# Antibody substitutions against a MoaD/ThiS family protein

The target is a MoaD/ThiS family protein from Methanogenium: MKITIRSFARFREIFGEARTIETTGDAKPKNVLYSLCEDEGCTELLFVPDGTLHPHITVMLNGKRLSARETEETTLTAGDVLVIYPPVSGG

The starting antibody Fv, with each chain numbered sequentially: VH: EVQLVESGPGLVKPSETLSLTCTVSRFSNSYDGWTWIRQPPGKGLEWIGGINAFGKTHYSSWAKSRVTISVDTSKNQFSLKLSSVTAADTAVYYCARRQLDLITLTPYIDLWGQGTLVTVSS VL: DIQMTQSPSSLSASVGDRVTITCQSIKSSKFHFSGWYQQKPGKAPKLLIYEASILYSGVPSRFSGSGSGTDFTLTISSLQPEDFATYYCAGFDIRSGPWTFGQGTKVEIK

Here is the predicted structure of the unmutated complex.
């Protein structure tokens, strides 16, 4: 099935503004994003070594922000749109 | 607190491999990265490469074909091998800890060893 | 590849002076600024500022940083005798991969 990933700021420069990917097996947001990061050599930017998502990364599914737990438990369906933002500098 | 100490031969012959080890007094976090920087006499700092907590290595463009960086967590050590050395590789070699700020995801190098001079000469 | 150019290469200043050092990236879209480092003669470098303006723990408040894009500045508001050193800026690839240091700025107290 096909999923769209939209990336912003620093992630846009790495992944591009929008990317369509083909998924197989378990289609959870965390697993899809982990594979994408491994392919691009940037896993450290989204994940800590225990495999969990950095708490300041924003992930949205079809316009709804997901909690860290929801990124692990939500099953993606064809045509879903994931959006990722890096942390925004406070200031 | 955490201390880093470089060790290895101070003299290496041209065309041979420069081999250094950095001993870390304590691996404080599983998230730390480890890096090597050198400084030729009277010159500026040159980043060589590093290894992150995921085991991914990165090298400067000039170093890619000659450099290997590895970690031995059982010994609290990481190493540098630089092959086919010439006189241009004479420098003080620093090992250092690279941290990643978890809020901004900005990397920075916060702890440095005292450095060890390696001379490439016949 | 990407280079970071510092200005000036060296300067002399008196105790109490305001000192400004600049760092410029030639190709900004692929590099992000990491910070500023201080190196005293015969010593290893130490971190002063990261992410343009965040003061590292234990660094005196007379040090400050600013800038964005390709242009970054280190300021010492009132130069002290212990600030005699060479200062380096640093940047990194957007994947946190390759790093680059500027060529350095030597600050002499006079």
């Amino acid at each position: 099935m096909k999923i769209t990933i939209r990336s912003f700021a620093r992630f846009r420069e790495i992944f591009g503004e929008a990317r369509t990917i083909e998924t197989t097996g378990d289609a959870k947001p965390k697993n899809v994003l982990y594979s994408l990061c491994e392919d691009e050599g940037c896993t450290e930017l989204l994940f800590v070594p225990d495999g969990t998502l950095h708490p300041h990364i924003t992930v949205m599914l079809n316009g709804k922000r997901l909690s860290a737990r929801e990124t692990e438990e939500t099953t993606l369906t064809a045509g879903d749109v994931l959006v990722i933002y890096p942390p925004v500098s406070g200031g | 607190e955490v201390q880093l100490v470089e060790s290895g031969p101070g003299l290496v012959k041209p065309s041979e491999t420069l081999s250094l080890t950095c001993t870390v007094s304590r691996f404080s976090n599983s998230y730390d990265g480890w890096t090597w920087i050198r400084q030729p006499p009277g010159k500026g700092l040159e980043w060589i490469g590093g290894i992150n907590a995921f085991g991914k290595t990165h090298y400067s463009s000039w170093a890619k074909s000659r450099v290997t960086i590895s970690v031995d967590t059982s010994k609290n050590q990481f190493s540098l091998k630089l092959s086919s050395v010439t006189a241009a590789d004479t420098a003080v070699y620093y090992c250092a800890r690279r941290q990643l700020d978890l809020i901004t995801l900005t990397p920075y190098i916060d702890l440095w060893g005292q450095g060890t001079l390696v001379t490439v000469s016949s | 590849d990407i280079q970071m150019t510092q200005s000036p290469s060296s300067l002399s200043a008196s105790v109490g002076d305001r000192v400004t050092i600049t760092c410029q990236s030639i190709k900004s879209s692929k590099f992000h600024f990491s910070g500023w480092y201080q190196q005293k003669p015969g010593k290893a470098p130490k971190l002063l500022i990261y992410e343009a303006s965040i003061l590292y723990s234990g660094v005196p408040s007379r040090f400050s940083g600013s800038g964005s894009g390709t242009d970054f500045t280190l300021t010492i508001s009132s130069l002290q005798p212990e600030d005699f050193a060479t200062y380096y800026c640093a940047g990194f690839d957007i994947r946190s991969g390759p790093w680059t240091f500027g060529q350095g700025t030597k600050v002499e107290i006079k």

All structures and binding outcomes here are computational predictions, and none has been measured.

## Heavy L105Y

The starting antibody is our first working design. Its heavy Leu105, in CDR-H3, rests against target His54 and Pro87 and makes a backbone hydrogen bond to Arg10. Does L105Y at least match it?

Prediction: No, it falls short. Tyrosine keeps the bond but shifts toward target Phe11, Leu45, Ile57 and Pro86. Light Ile94 loses its bond to Arg10, so the larger ring may disturb its neighbors.

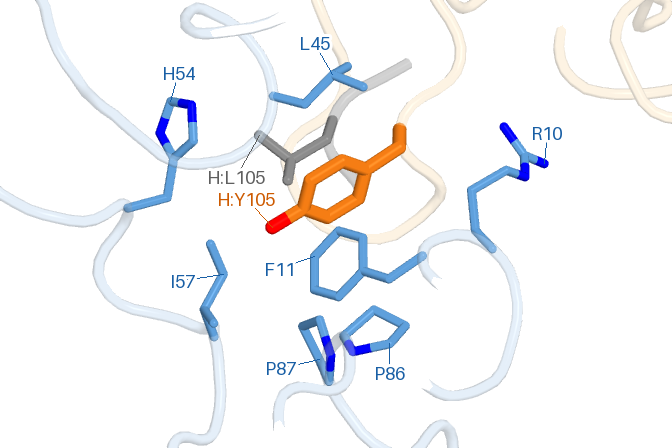
Heavy L105Y near target Arg10, Phe11 and Leu45, with the old side chain gray, the new one orange and target residues blue. In every panel, a dashed line is a polar contact in that particular model; only those that persist from model to model count as bonds in the text.

## Heavy S30T/Y31K and light R95E

Heavy Ser30 grazes target Pro49, heavy Tyr31 lies against Val48 and Pro49, and light Arg95 touches Ile14 and forms a salt bridge with Glu40. How does affinity respond to these substitutions?

Prediction: It falls. Neither Lys31 nor Glu95 holds onto the target. Lost aromatic packing and repulsion from Glu40 could both contribute.

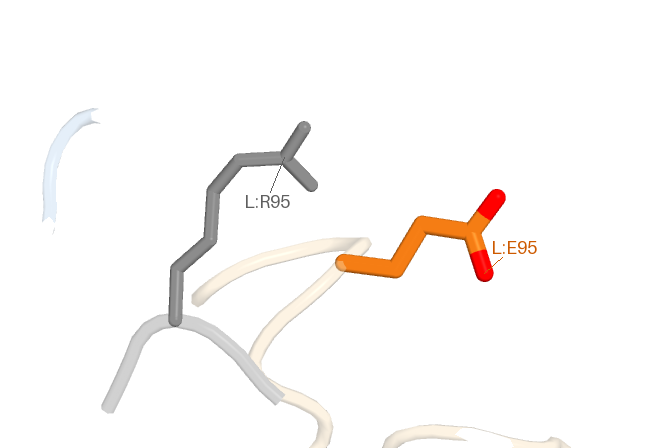
Light R95E, with the old binder overlaid on the new pose and no target residue close enough to draw.

## Heavy N52A

Heavy Asn52, in CDR-H2, only brushes target Glu44. Does N52A help or hurt binding?

Prediction: It hurts. Alanine also brushes Glu44, and heavy Ala53 gains a backbone bond to it. These contacts do not explain the decline.

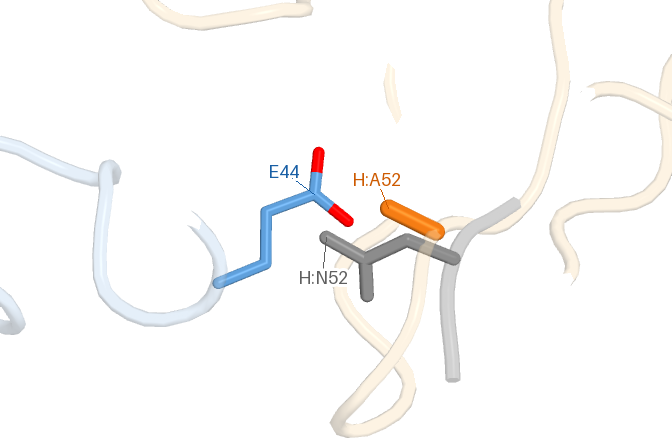
Heavy N52A beside target Glu44.

## Light R95K

Light Arg95, in CDR-L3, touches target Ile14 and binds both the side chain and backbone of Glu40. Would you regret ordering R95K?

Prediction: Probably, as binding gets worse. Lysine keeps the salt bridge but loses Ile14 and the backbone bond. Charge alone apparently cannot replace arginine's broader guanidinium group here.

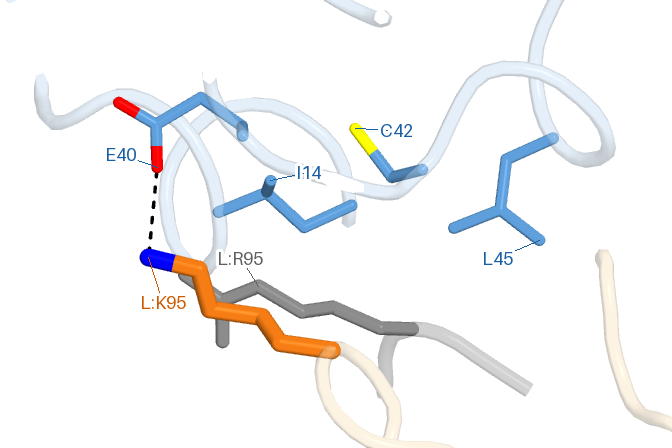
Light R95K near target Ile14 and Glu40.

## Heavy P107Y and light F92Y/R95K

Heavy Pro107 has no lasting hold on the target, light Phe92 skims Arg10, and light Arg95 engages Ile14 and Glu40. Should this combination be avoided?

Prediction: No, it boosts binding and becomes the working design. Tyr107 hydrogen-bonds to target Glu44 and lies against Leu45, Lys95 bridges to Glu40, and Tyr92 makes no consistent contact. Since R95K alone fared worse, the tyrosines probably supply the gain, though their shares are unknown.

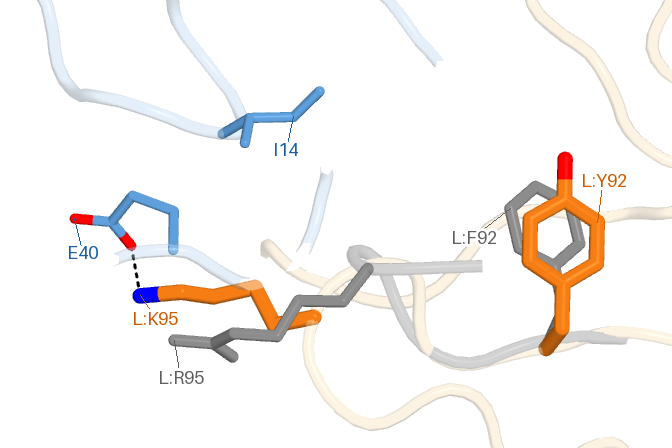
Light R95K and F92Y with target Ile14 and Glu40, the old binder overlaid on the new pose.

## Heavy K56R/L105V and light E51Q

Heavy Lys56 and light Glu51 graze target Glu38 and Arg10, respectively. Heavy Leu105 bonds to Arg10 and now touches Phe11 and Pro87. Is this variant likely to improve, impair or maintain binding?

Prediction: It likely maintains binding, and the working design stays. Arg56 gains a salt bridge to Glu38, Val105 meets Phe11, Leu45 and Pro86, and heavy Ala53 loses its Glu44 bond. Gains and losses may cancel.

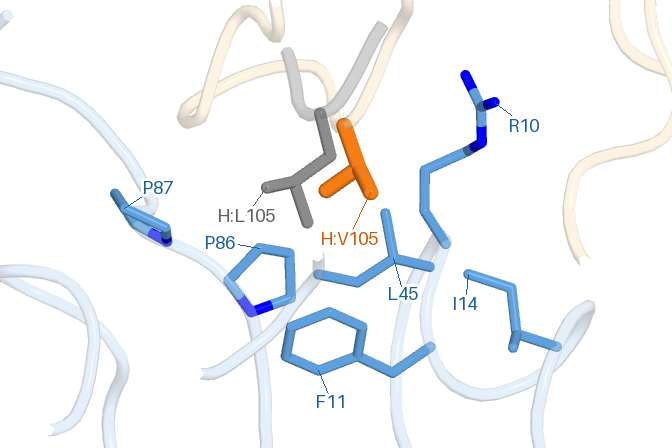
Heavy L105V near target Arg10, Phe11, Leu45 and Pro86.

## Heavy D32Y/L102E/Y107N

Heavy Asp32 has no regular target partner, Leu102 leans on target His54, and Tyr107 engages Glu44 and Leu45. Does this variant hold its own against the working design?

Prediction: No, it binds less well. Tyr32 finds no partner, Glu102 only skims His56, and Asn107 loses tyrosine's contacts. Reduced packing by CDR-H3 is a plausible cause.

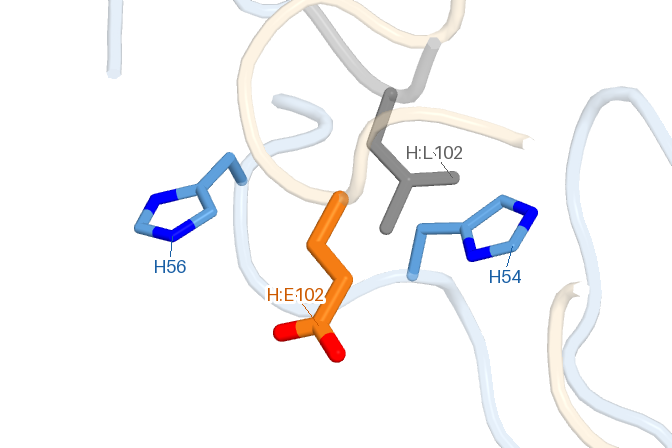
Heavy L102E near target His54 and His56.

## Heavy F54I/R98T/L102Y

Heavy Phe54 covers target Thr43, Glu44 and Phe47 through Pro49. Heavy Arg98 pairs with Glu44, and Leu102 touches His54. What happens to affinity with these substitutions?

Prediction: It falls sharply. The complex cannot be modelled reliably, so the new contacts are unknown. Removing an aromatic anchor and a salt bridge together may be too much.

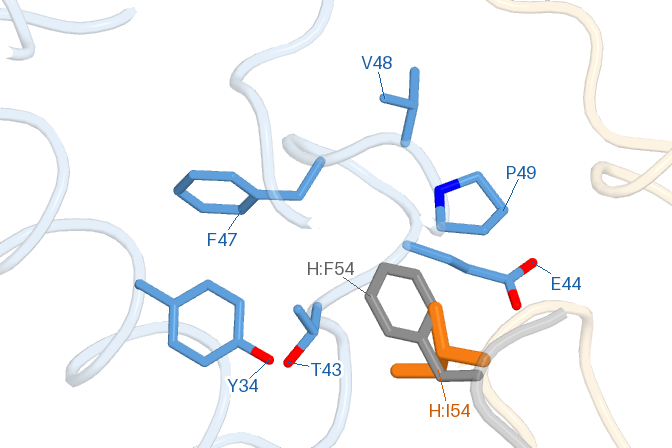
Heavy F54I with target Thr43, Glu44 and Phe47 through Pro49.

## Light P98V

Light Pro98, in CDR-L3, makes no sustained target contact. Is P98V a help or a hindrance to binding?

Prediction: It helps, and is carried forward. Valine also stays off the target, but light Lys30 takes over the Glu40 salt bridge from Lys95. Heavy Leu105 trades its Arg10 bond for packing against Arg10 and Leu45. Removing proline's backbone constraint may let the loops settle differently.

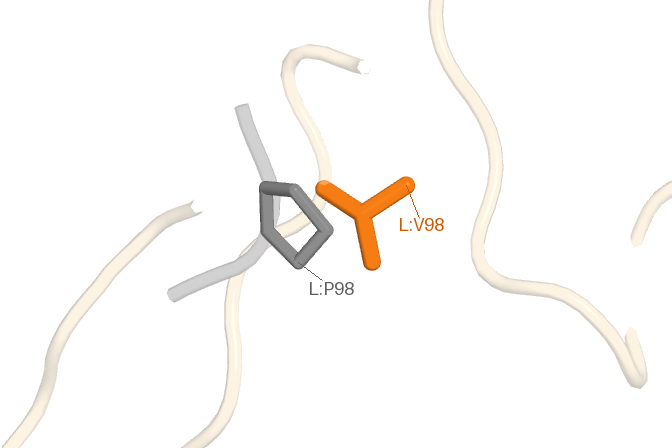
Light P98V, with no target residue near enough to draw.

## Heavy F54Y/T104D and light K95R

Heavy Phe54 spans target Tyr34, Thr43, Glu44 and Phe47 through Pro49. Heavy Thr104 makes a backbone bond to Arg10, and light Lys95 rests against Glu40. Would ordering this variant be cause for regret?

Prediction: Probably, since binding gets much worse. Tyr54 bonds to the backbone of Phe47 and Val48 but loses Tyr34 and Thr43. Asp104 keeps its bond and Arg95 bridges to Glu40, while light Glu51 loses a salt bridge to Arg10. The new polar contacts apparently cannot compensate, and no single substitution can be blamed.

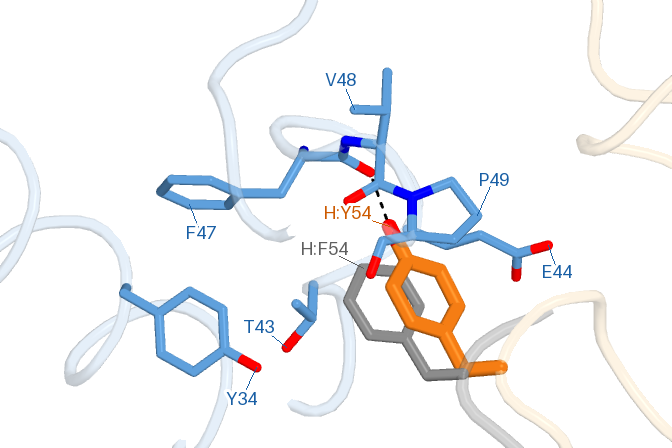
Heavy F54Y near target Tyr34, Thr43, Phe47 and Val48.

## Heavy R98S

Heavy Arg98, in CDR-H3, forms a salt bridge with target Glu44. Is R98S one to avoid?

Prediction: Yes, binding drops steeply. Short, uncharged serine loses the bridge while other contacts persist, suggesting that this charge pair is central.

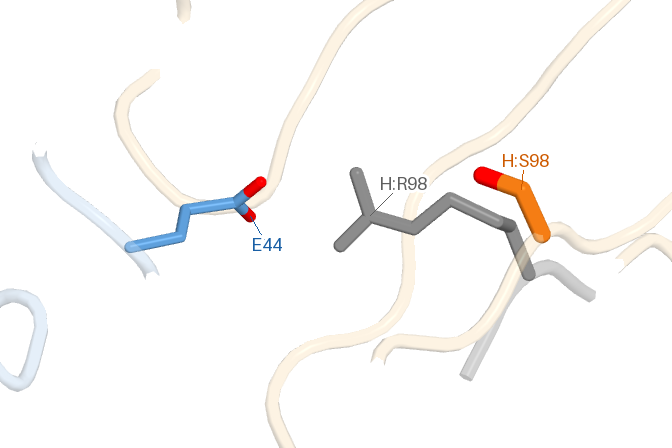
Heavy R98S and target Glu44.

## Heavy L100V

Heavy Leu100 nestles against target Glu44 and Leu45. Would L100V improve, impair or preserve binding?

Prediction: It likely impairs binding. Valine only just reaches Leu45, so leucine's extra length seems necessary to fill this space.

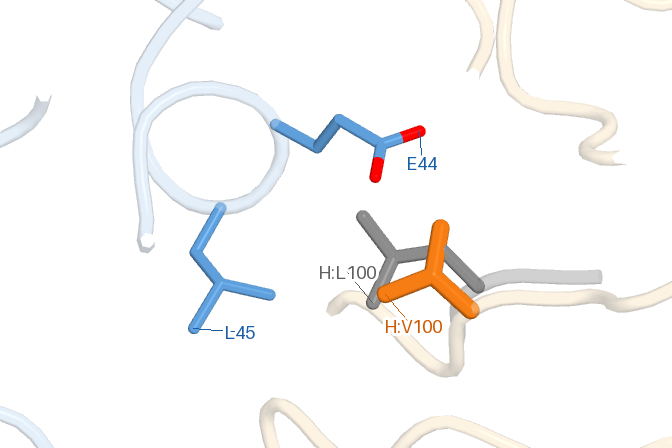
Heavy L100V near target Glu44 and Leu45.

## Light H32F

Light His32, in CDR-L1, hydrogen-bonds to target Arg10 and also touches Ile14. Is H32F at least as good as the working design?

Prediction: Yes, it surpasses it and takes its place. Phenylalanine gives up the bond but lies across Arg10, Glu13 and Ile14. Light Ile94 gains Ile14 and Cys42, and heavy Leu105 regains its Arg10 bond as Thr104 loses one. A nonpolar ring probably suits the exposed carbon atoms along this helix.

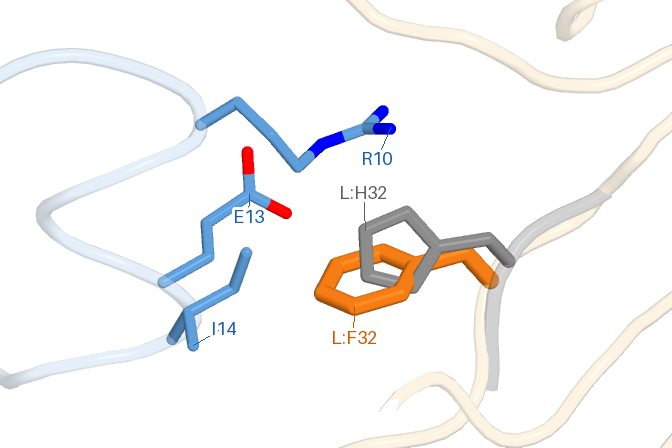
Light H32F against target Arg10, Glu13 and Ile14.

## Light I94P

Light Ile94 now sits against target Ile14 and Cys42. Which way does I94P move affinity?

Prediction: It falls a long way. Proline loses both contacts and merely grazes Gly41. It removes hydrophobic reach and may also distort CDR-L3.

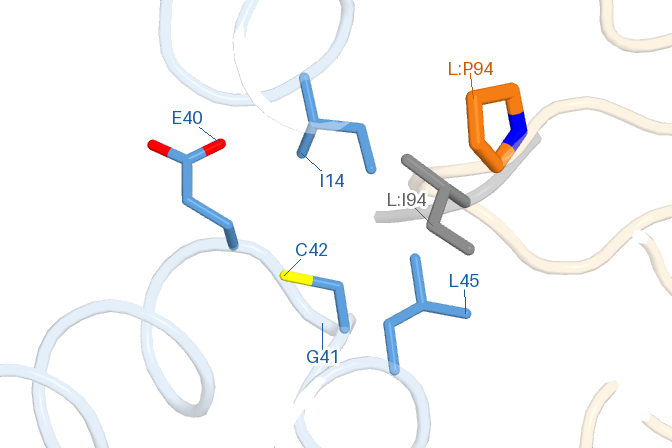
Light I94P near target Ile14, Gly41 and Cys42.

## Light Y92F

Light Tyr92 makes only glancing contact with target Arg10. Does restoring phenylalanine help or hurt binding?

Prediction: It hurts. Phe92 has no stable target contact, although heavy Thr106 gains a bond to Arg10. The contacts leave the loss unexplained; the hydroxyl may support the antibody's own loops.

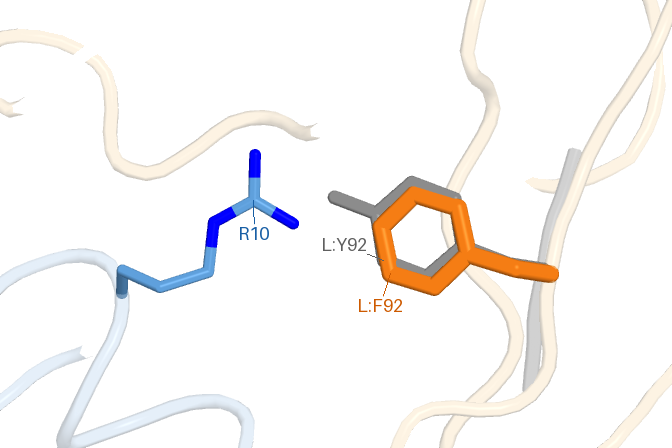
Light Y92F near target Arg10.

## Heavy L105V

Heavy Leu105 fits against target Arg10, Phe11 and Leu45, with a backbone bond to Arg10. Would you be sorry to have ordered L105V alone?

Prediction: Probably, because binding is far worse. Valine keeps those neighbors and adds Pro86, but loses the bond, while heavy Ala53 and Leu100 let go of Glu44. Its earlier tolerance may have depended on the accompanying substitutions or the different background.

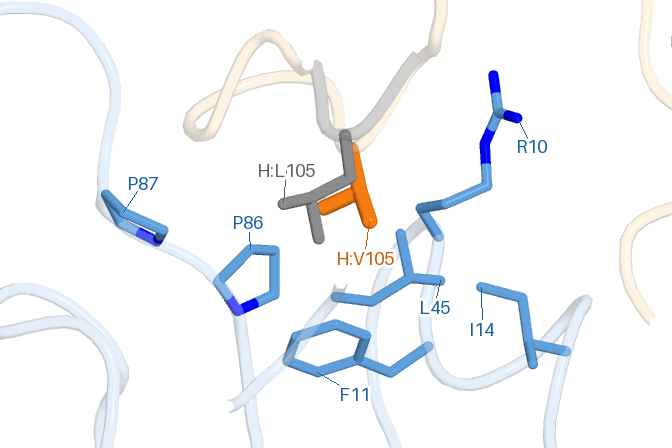
Heavy L105V near target Arg10, Phe11, Leu45 and Pro86.

## Heavy S30N/L100R/Y107V

Heavy Ser30 brushes target Pro49. Heavy Leu100 and Tyr107 both cover Glu44 and Leu45, with Tyr107 also bonding to Glu44. Should you steer clear of this variant?

Prediction: Yes, binding drops greatly. Arg100 adds a salt bridge and a backbone bond to Glu44 but leaves Leu45, and Val107 loses contact. Extra charge pairing seems a poor trade for that packing, though the effects are not separated.

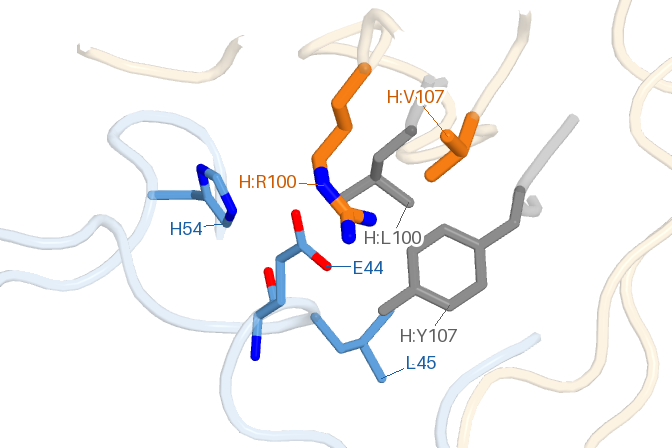
Heavy L100R and Y107V near target Glu44 and Leu45.

## Heavy F54L/T106V/Y107F

Heavy Phe54 reaches from target Thr43 to Pro49, Thr106 skims Arg10, and Tyr107 bonds to Glu44 beside Leu45. Will binding improve, weaken or hold?

Prediction: It likely weakens. Leu54 loses Phe47 and Val48, Val106 still skims Arg10, and Phe107 keeps its packing but cannot make the hydrogen bond. Either loss could matter.

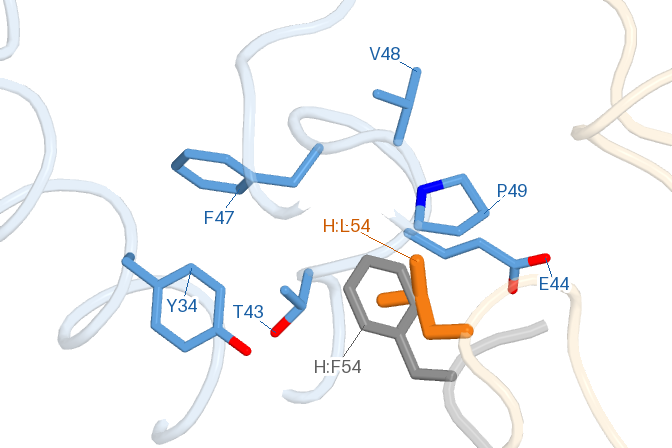
Heavy F54L near target Thr43, Phe47, Val48 and Pro49.

## What the target wants from a binder

The best design carries heavy P107Y and light H32F/F92Y/R95K/P98V. It is predicted to bind far better than the start, with a confidently modelled interface.

Its sequence is: VH: EVQLVESGPGLVKPSETLSLTCTVSRFSNSYDGWTWIRQPPGKGLEWIGGINAFGKTHYSSWAKSRVTISVDTSKNQFSLKLSSVTAADTAVYYCARRQLDLITLTYYIDLWGQGTLVTVSS VL: DIQMTQSPSSLSASVGDRVTITCQSIKSSKFFFSGWYQQKPGKAPKLLIYEASILYSGVPSRFSGSGSGTDFTLTISSLQPEDFATYYCAGYDIKSGVWTFGQGTKVEIK

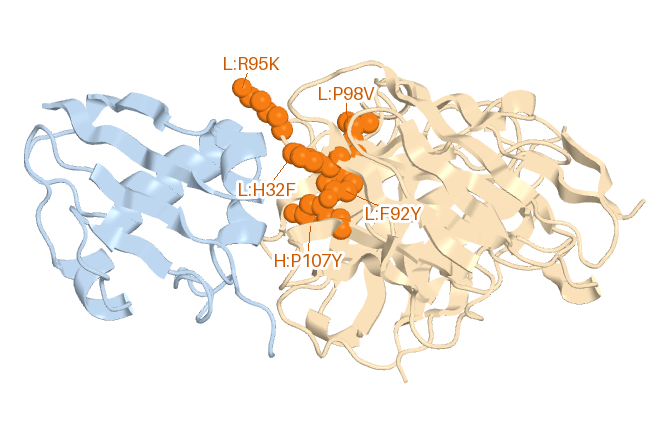
The final complex, with the target pale blue, the binder pale orange and side chains that differ from the start as orange spheres.

The predictions favor surrounding target Glu44 and Leu45 with a positive charge from heavy Arg98, a long nonpolar side chain from Leu100, and a hydrogen-bonding ring from Tyr107. Heavy Phe54 and Tyr31 cover the adjoining loop around Val48, although these aromatics and Tyr107 were changed only in combinations.

Around target Arg10, Phe11 and Ile14, the models prefer well-fitted hydrophobic side chains: heavy Leu105 and light Phe32 and Ile94. Light Glu51 and Lys30 supply opposite charges for target Arg10 and Glu40. Light Tyr92 and Val98 and heavy Asn52 are also favored, for reasons their direct contacts do not reveal.

The predictions argue against removing heavy Arg98, shortening heavy Leu100, resizing heavy Leu105 or putting proline at light 94. They also caution against giving up close packing for extra polar contacts.